# Side-chain swaps in a minibinder against an archaeal zinc ribbon protein

The target is a TFIIB-type zinc ribbon-containing protein from a Thermoprotei archaeon, possibly a single domain of it.

Target sequence: MVEIKVCPLCLSPRIVPYLGGICGQLYKCPDCGYVGPIVLIVEEEELRRLAGGSGRQANKEVRTKHGG

Starting binder: SMEDKVRGFARAGEQTTEFVRENLDDLASIRSHLLSYLEIAKRLAKQISSPYLIRRLGNSFDRFVEDVLRIVSSPDLRRLLRRMRRAFRNFINN

The predicted pose of the binder on its target:
């Protein structure tokens, strides 16, 4: 049940606050260069599965592909 | 297809962010969030789509829309936001 903040584009947990203040809180991902106000909150366990345990994800063979 | 659904979300999002820019100067944060959701959806359509990630993005967007609807009284903006939410739900319901 541990949730962490990750980059919405590359899933890096290294995303950090960037340029707070007048425009609101922004975040920057040092790994892919995303800068924006949105982070995803994901369960650490599920992130681990996406990165390693479900290694087939990179091959686009997941059930979310287009066939419903 | 997912690309078609992202295009629909992008079109609705562009209409909404343009309306916000033209009519509600003090809502710059709302516009920034909408543009970011649009960018993220476009990237997910081109790169990787995980059902888990799409669901987390959807939850984030739904919460954002609810927050904005609590503070925005403009009927036109509320209508555009609901249209965006509907288009986004079509994107995530694959």
């Amino acid at each position: 049940m541990v949730e962490i903040k990750v980059c919405p584009l590359c899933l890096s947990p290294r995303i950090v606050p960037y340029l707070g203040g007048i425009c609101g809180q922004l975040y920057k991902c040092p790994d892919c260069g995303y800068v924006g106000p949105i982070v995803l909150i994901v369960e650490e366990e599920e992130l681990r599965r996406l990165a390693g345990g479900s290694g087939r994800q990179a091959n686009k063979e997941v059930r979310t592909k287009h066939g419903g | 297809s997912m690309e078609d659904k992202v295009r629909g979300f992008a079109r609705a999002g562009e209409q909404t962010t343009e309306f916000v820019r033209e009519n509600l100067d003090d809502l710059a944060s709302i516009r920034s969030h909408l543009l970011s959701y649009l960018e993220i959806a476009k990237r997910l359509a081109k790169q990787i789509s995980s059902p888990y990630l799409i669901r987390r993005l959807g939850n984030s967007f739904d919460r954002f829309v609810e927050d904005v609807l609590r503070i925005v009284s403009s009927p036109d903006l509320r209508r555009l936001l609901r249209r965006m939410r509907r288009a986004f739900r079509n994107f995530i319901n694959n």

All structures and binding effects described here are computed, not measured.

Trial 1. Two swaps are made in the binder's second helix: isoleucine 40 to tyrosine and glutamine 47 to alanine. Ile40 rests against the target's Pro8, Leu9 and Ile38, while Gln47 only grazes Leu9. Seemingly, the variant's predicted affinity is lower than that of the starting design, which remains the current lead. The variant cannot be placed reliably on the target. A large, polar-tipped ring may fit poorly among three nonpolar side chains, although neither swap is tested alone.

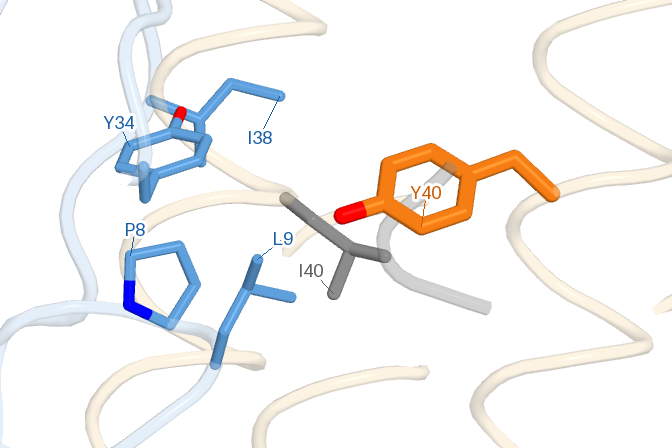
Isoleucine 40 to tyrosine, overlaid on the lead's pose near target Pro8, Leu9, Tyr34 and Ile38, with the old side chain gray, the new one orange and target residues blue. Only one of the repeated predictions is pictured each time, with dashes for its possible hydrogen bonds; the text goes by what most predictions agree on, which may be fewer bonds.

Trial 2. The swap is tyrosine 37 to phenylalanine, also in the second helix, where the binder's tyrosine lies against target Ile38. The computed outcome is no real change in binding, and the swap is not kept. Phe37 still meets Ile38, though the binder's pose shifts. The ring probably supplies this contact, with little help from the hydroxyl.

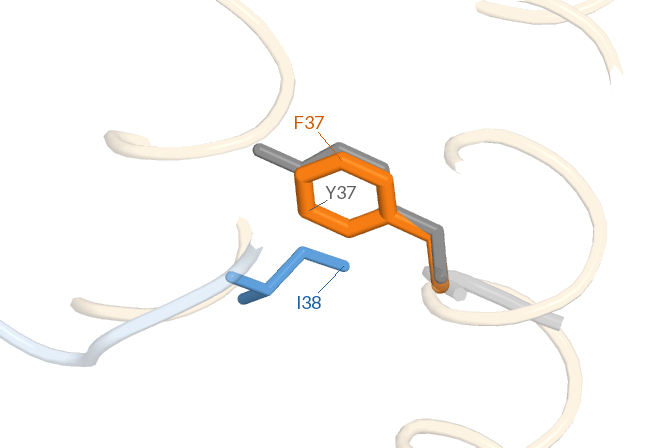
Tyrosine 37 to phenylalanine, beside target Ile38.

Trial 3. Binder glutamine 47, which just brushes target Leu9, is changed to lysine. With this swap introduced, the predicted verdict for binding is essentially no change, so the current lead stands. The pose moves, and Lys47 finds no lasting partner on the target. The position appears too peripheral for an added charge to matter much.

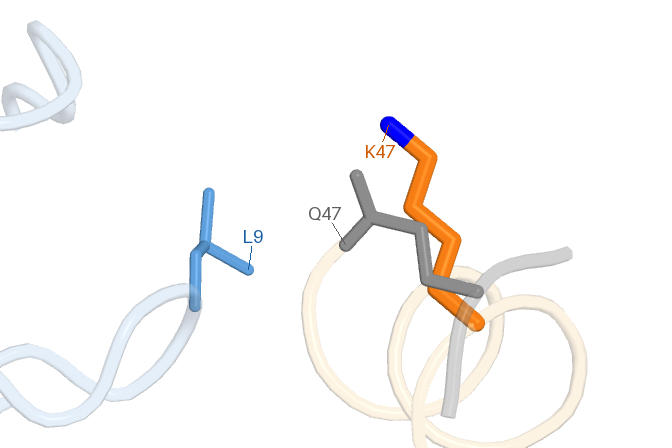
Glutamine 47 to lysine, near target Leu9.

Trial 4. The binder receives isoleucine 40 to phenylalanine and serine 49 to threonine. Ile40 touches the target's Pro8, Leu9 and Ile38, whereas Ser49 sits in a loop with no regular target contact. The variant's modelled affinity appears lower than the current lead's, and both swaps are dropped. No dependable binding arrangement emerges. Phenylalanine lacks the hydroxyl of tyrosine, so ring size or shape may be the shared difficulty at position 40, but the loop swap could also contribute.

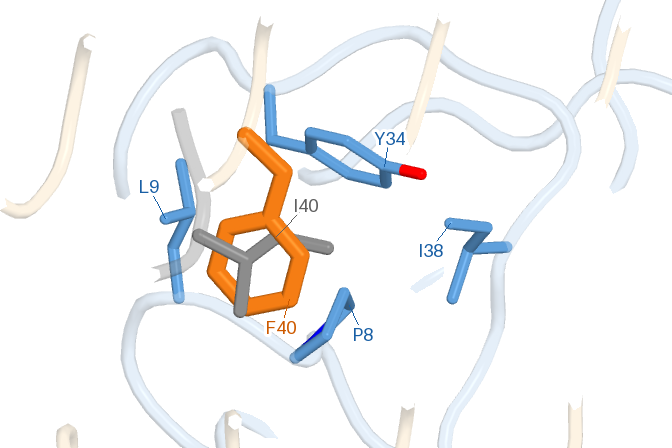
Isoleucine 40 to phenylalanine, with target Pro8, Leu9, Tyr34 and Ile38.

Trial 5. Methionine 2 to leucine is paired with tyrosine 52 to asparagine. Met2, in the binder's first helix, has no steady hold on the target. Tyr52, in the third, lies against target Val42 and Glu46 and hydrogen-bonds to the backbone of Glu43. The predicted outcome is a loss of binding, and the pair is set aside. The variant's position on the target is uncertain. Asparagine can form hydrogen bonds, but it probably lacks the reach and surface to replace the tyrosine, making it the likelier cause.

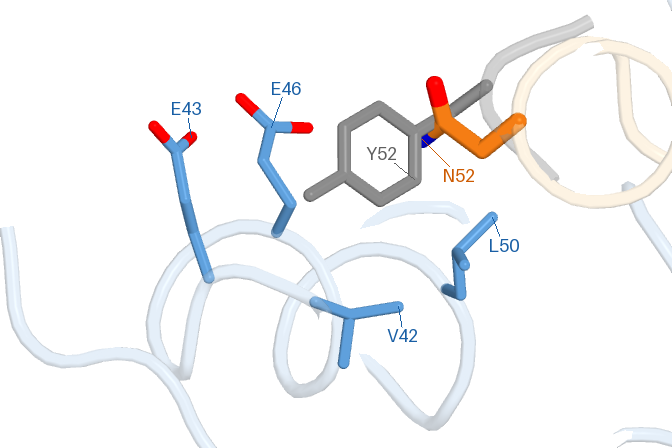
Tyrosine 52 to asparagine, overlaid on the lead's pose beside target Val42, Glu43, Glu46 and Leu50.

Trial 6. The swaps are glutamine 47 to methionine and tyrosine 52 to glutamate. Binder Gln47 skims target Leu9, and Tyr52 engages Val42, Glu43 and Glu46. When both are introduced, the computed verdict for binding is impairment, and neither is retained. The model settles on no trustworthy pose. Glutamate removes the ring and would put a negative charge near two target glutamates, though this pairing cannot separate its effect from the methionine's.

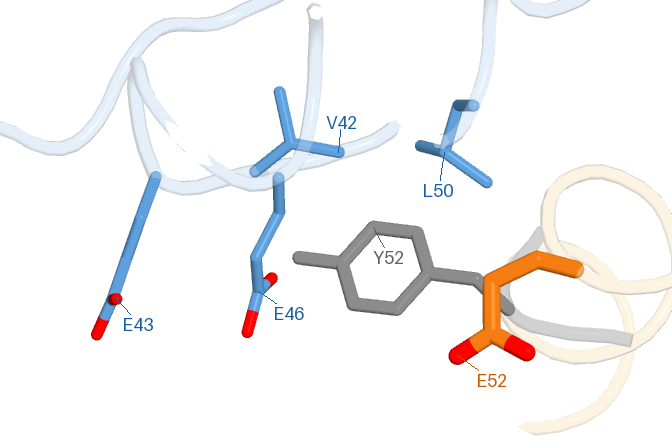
Tyrosine 52 to glutamate, with target Val42, Glu43, Glu46 and Leu50.

Trial 7. Tyrosine 52 to glutamate is now made alone, replacing the binder residue that touches target Val42 and Glu46 and bonds to the Glu43 backbone. Predicted affinity again seems lower than that of the current lead, which stays in place. The docking remains unresolved. This swap therefore suffices for a predicted loss without Met47, whether through charge repulsion, the missing tyrosine contacts or both.

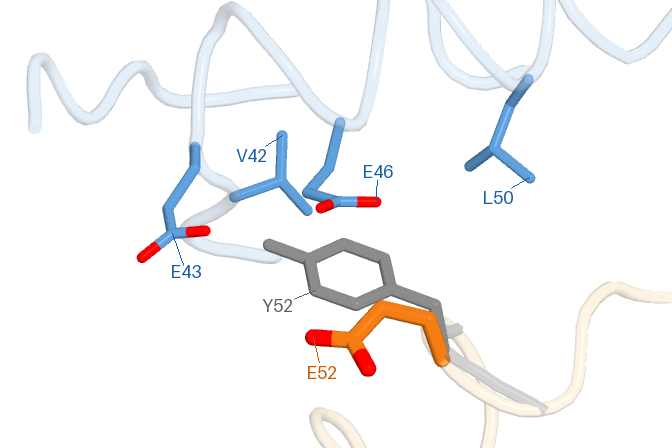
Tyrosine 52 to glutamate as a single swap, superposed on the lead's pose near target Val42, Glu43, Glu46 and Leu50.

Trial 8. Two residues on one face of the binder's second helix change: tyrosine 37 to valine and isoleucine 40 to tryptophan. Both original residues touch target Ile38, and Ile40 also meets Pro8 and Leu9. The modelled outcome is a loss of binding, so the swaps are discarded. No convincing complex is obtained. Valine may fall short of Ile38, and tryptophan may crowd the space that isoleucine fills, but their effects cannot be told apart.

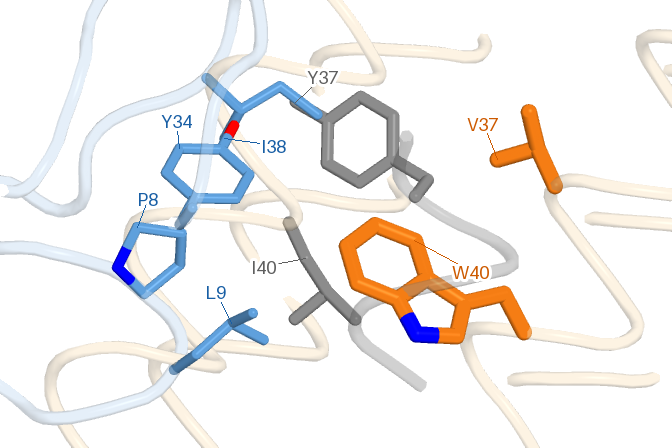
Isoleucine 40 to tryptophan and tyrosine 37 to valine, overlaid on the lead's pose with target Pro8, Leu9, Tyr34 and Ile38.

Trial 9. The single swap is tyrosine 52 to alanine, at the binder position facing target Val42, Glu43 and Glu46. If alanine is introduced, the expected verdict for binding is impairment, and the current lead is unchanged. This variant also lacks a well-defined pose. Alanine adds neither charge nor bulk and is comfortable in a helix, so the loss suggests that the tyrosine's own packing and hydrogen bonding matter.

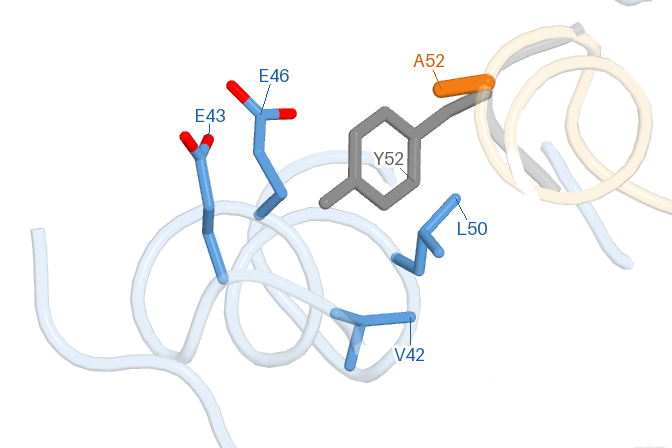
Tyrosine 52 to alanine, superposed on the lead's pose beside target Val42, Glu43, Glu46 and Leu50.

Trial 10. Serine 32 to phenylalanine is combined with isoleucine 92 to valine. Ser32, in the binder's second helix, makes only glancing contact with target Pro37, and Ile92, in the fourth, has no persistent target contact. Seemingly, the variant's predicted affinity is higher, and it becomes the current lead with both swaps. Phe32 packs against the target's Leu26 and Pro37, while Val92 stays out of the interface. The ring plausibly covers nonpolar surface that serine cannot reach, although a contribution from Val92 is not excluded.

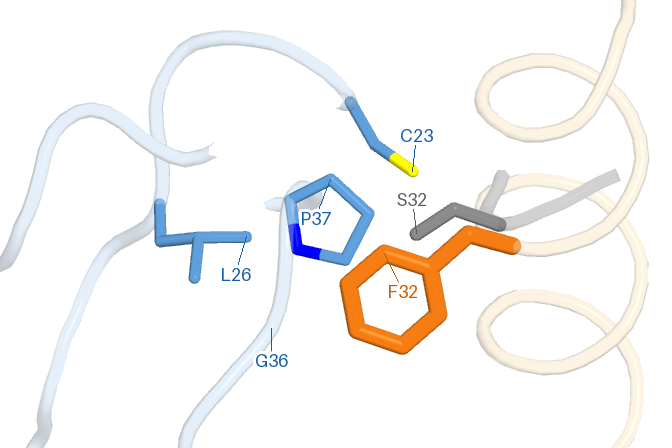
Serine 32 to phenylalanine, with target Cys23, Leu26, Gly36 and Pro37.

Trial 11. The swap is arginine 43 to histidine, in the binder's second helix, where the arginine leans on target Leu9. The computed outcome is a gain in binding, and His43 joins the current lead. Histidine keeps the packing and adds a hydrogen bond to the Leu9 backbone, and binder Ile48 now meets target Leu11. A compact ring with polar nitrogens may suit this loop better than a long, flexible side chain because it can touch the leucine and its backbone together.

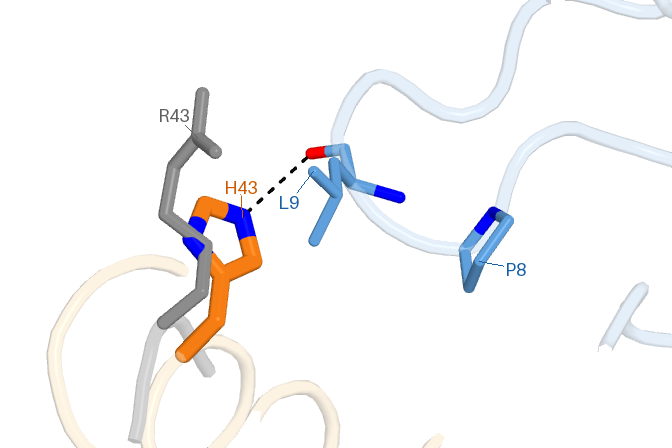
Arginine 43 to histidine, beside target Pro8 and Leu9.

Trial 12. Tyrosine 37 to phenylalanine returns alongside tyrosine 52 to lysine. Binder Tyr37 rests on target Ile38, and Tyr52 contacts Val42, Glu43 and Glu46. With this pair introduced, the predicted verdict for binding is severe impairment, and the current lead is retained. The variant cannot be docked with any certainty. Phe37 makes little difference in the starting design, so Lys52 is the likelier cause. A charge complementary to the nearby glutamates apparently cannot substitute for the tyrosine's ring and hydroxyl.

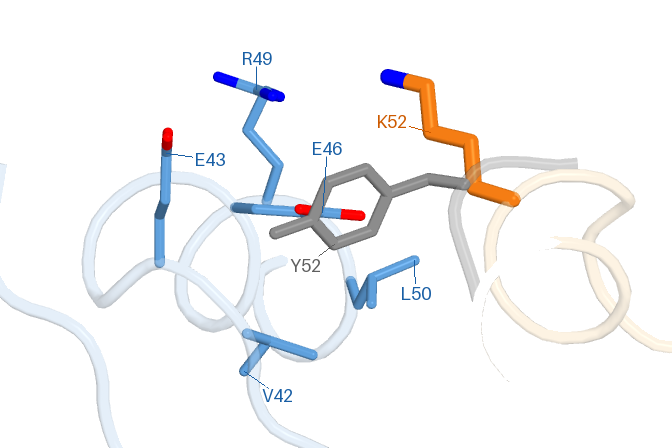
Tyrosine 52 to lysine, with target Val42, Glu43, Glu46, Arg49 and Leu50.

Trial 13. In a binder loop, aspartate 25, which lightly touches target Ile22, is changed to serine. Modelled affinity appears higher than the current lead's, and the swap is carried forward. Ser25 makes no steady target contact, while binder Tyr52 gains a further hydrogen bond to target Glu43. The local contacts do not explain the gain, which may be indirect.

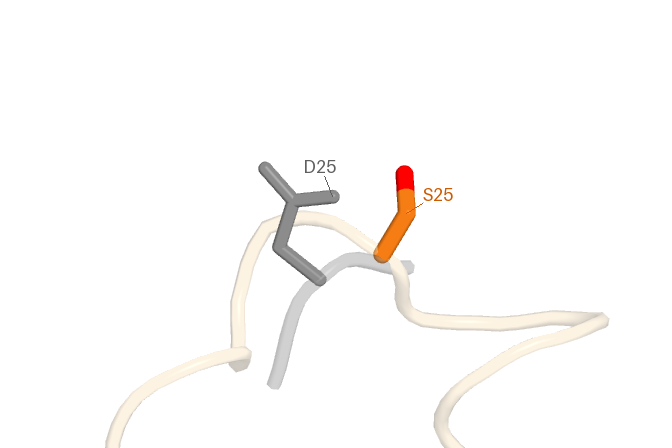
Aspartate 25 to serine, with the earlier binder overlaid on the new pose and no target residue near enough to draw.

Trial 14. The swap is serine 36 to threonine, in the binder's second helix, where the serine sits against target Pro37. The predicted outcome is a loss of binding, so Ser36 stays. Thr36 touches the target's Tyr34 and Ile38 as well as Pro37, but the wider contact brings no benefit. Its extra methyl group may crowd a close fit, or its branched shape may suit the helix less well.

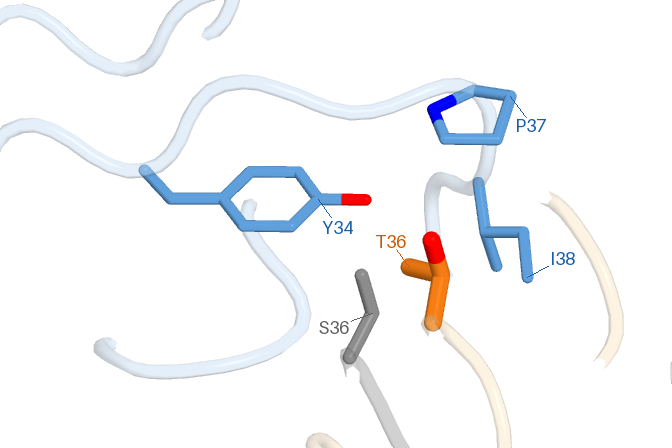
Serine 36 to threonine, with target Tyr34, Pro37 and Ile38.

Trial 15. Isoleucine 40 to methionine is made together with leucine 57 to tryptophan. In the current lead, Ile40 packs against target Pro8 and Ile38, and Leu57, in the third helix, against target Leu40. If both are introduced, the computed verdict for binding is a large impairment, and neither is kept. No reliable pose is found. Tryptophan may be too bulky against Leu40, and flexible methionine may lose the fit of branched isoleucine, so either or both could be responsible.

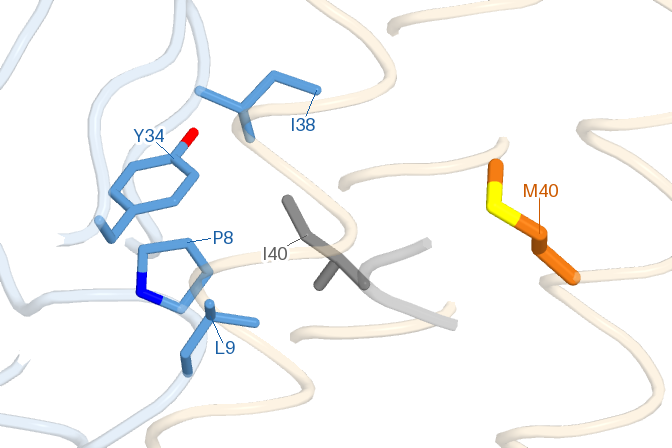
Isoleucine 40 to methionine, overlaid on the lead's pose near target Pro8, Leu9, Tyr34 and Ile38.

Trial 16. The swap is arginine 89 to serine, in the binder's fourth helix, where the arginine has no regular target partner. Predicted affinity seems about the same as the current lead's, and the swap is not adopted. Ser89 likewise stays clear of the target, which probably explains why removing the charge matters little.

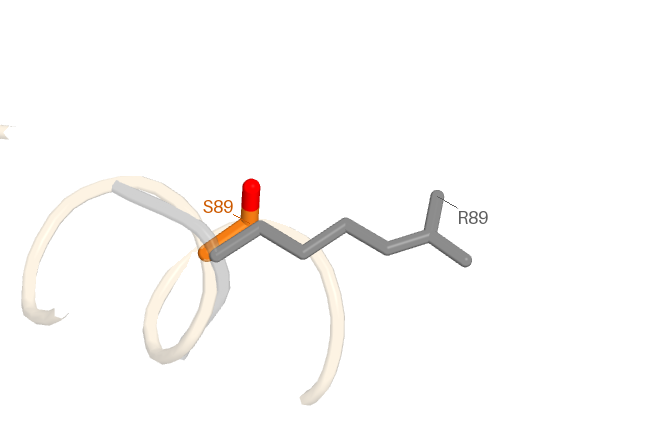
Arginine 89 to serine, with no target residue close enough to be shown.

The best design overall is the lead from trial 13, carrying Ser25, Phe32, His43 and Val92. Its predicted binding is far better than that of the starting design, and its interface is modelled with confidence.

Final binder: SMEDKVRGFARAGEQTTEFVRENLSDLASIRFHLLSYLEIAKHLAKQISSPYLIRRLGNSFDRFVEDVLRIVSSPDLRRLLRRMRRAFRNFVNN

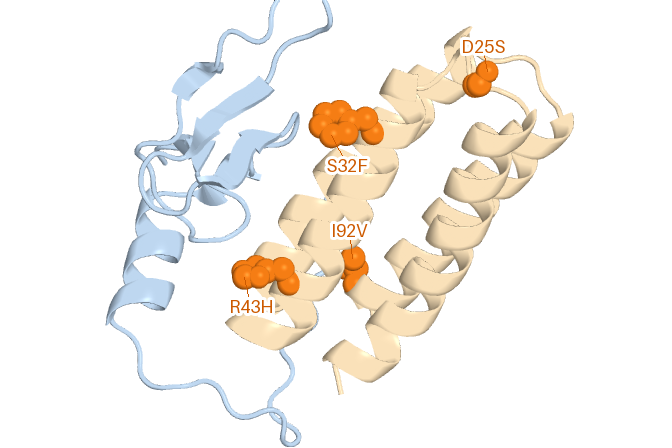
The whole final complex, with the target pale blue, the binder pale orange and side chains that differ from the start as orange spheres.

The predictions favor a largely nonpolar interface on the binder's second and third helices, secured by hydrogen bonds to the target's backbone. On the second helix, they favor phenylalanine at 32 over target Leu26 and Pro37, a small serine at 36 beside Pro37, and either tyrosine or phenylalanine at 37 against Ile38. Isoleucine at 40 fits against Pro8 and Ile38, and histidine at 43 both packs against Leu9 and bonds to its backbone. Binder His33 and Ile48, never varied, add contacts with Pro37 and Leu11.

On the third helix, the clearest predicted preference is for tyrosine at 52, which packs against target Val42 and Glu46 and hydrogen-bonds to Glu43. Binder Leu53 covers Leu11 and Leu50, and Arg56 forms a salt bridge with Glu3 and a hydrogen bond to the Ile41 backbone, though neither is tested by a swap. Leu57 supplies an aliphatic contact with target Leu40. Away from these contacts, the models favor serine over aspartate at binder position 25, for unclear reasons.

The predictions argue against small or charged replacements for Tyr52 and against threonine at 36. They also discourage aromatic residues or methionine at 40 and tryptophan at 57, with less certainty because each is tried only alongside another swap.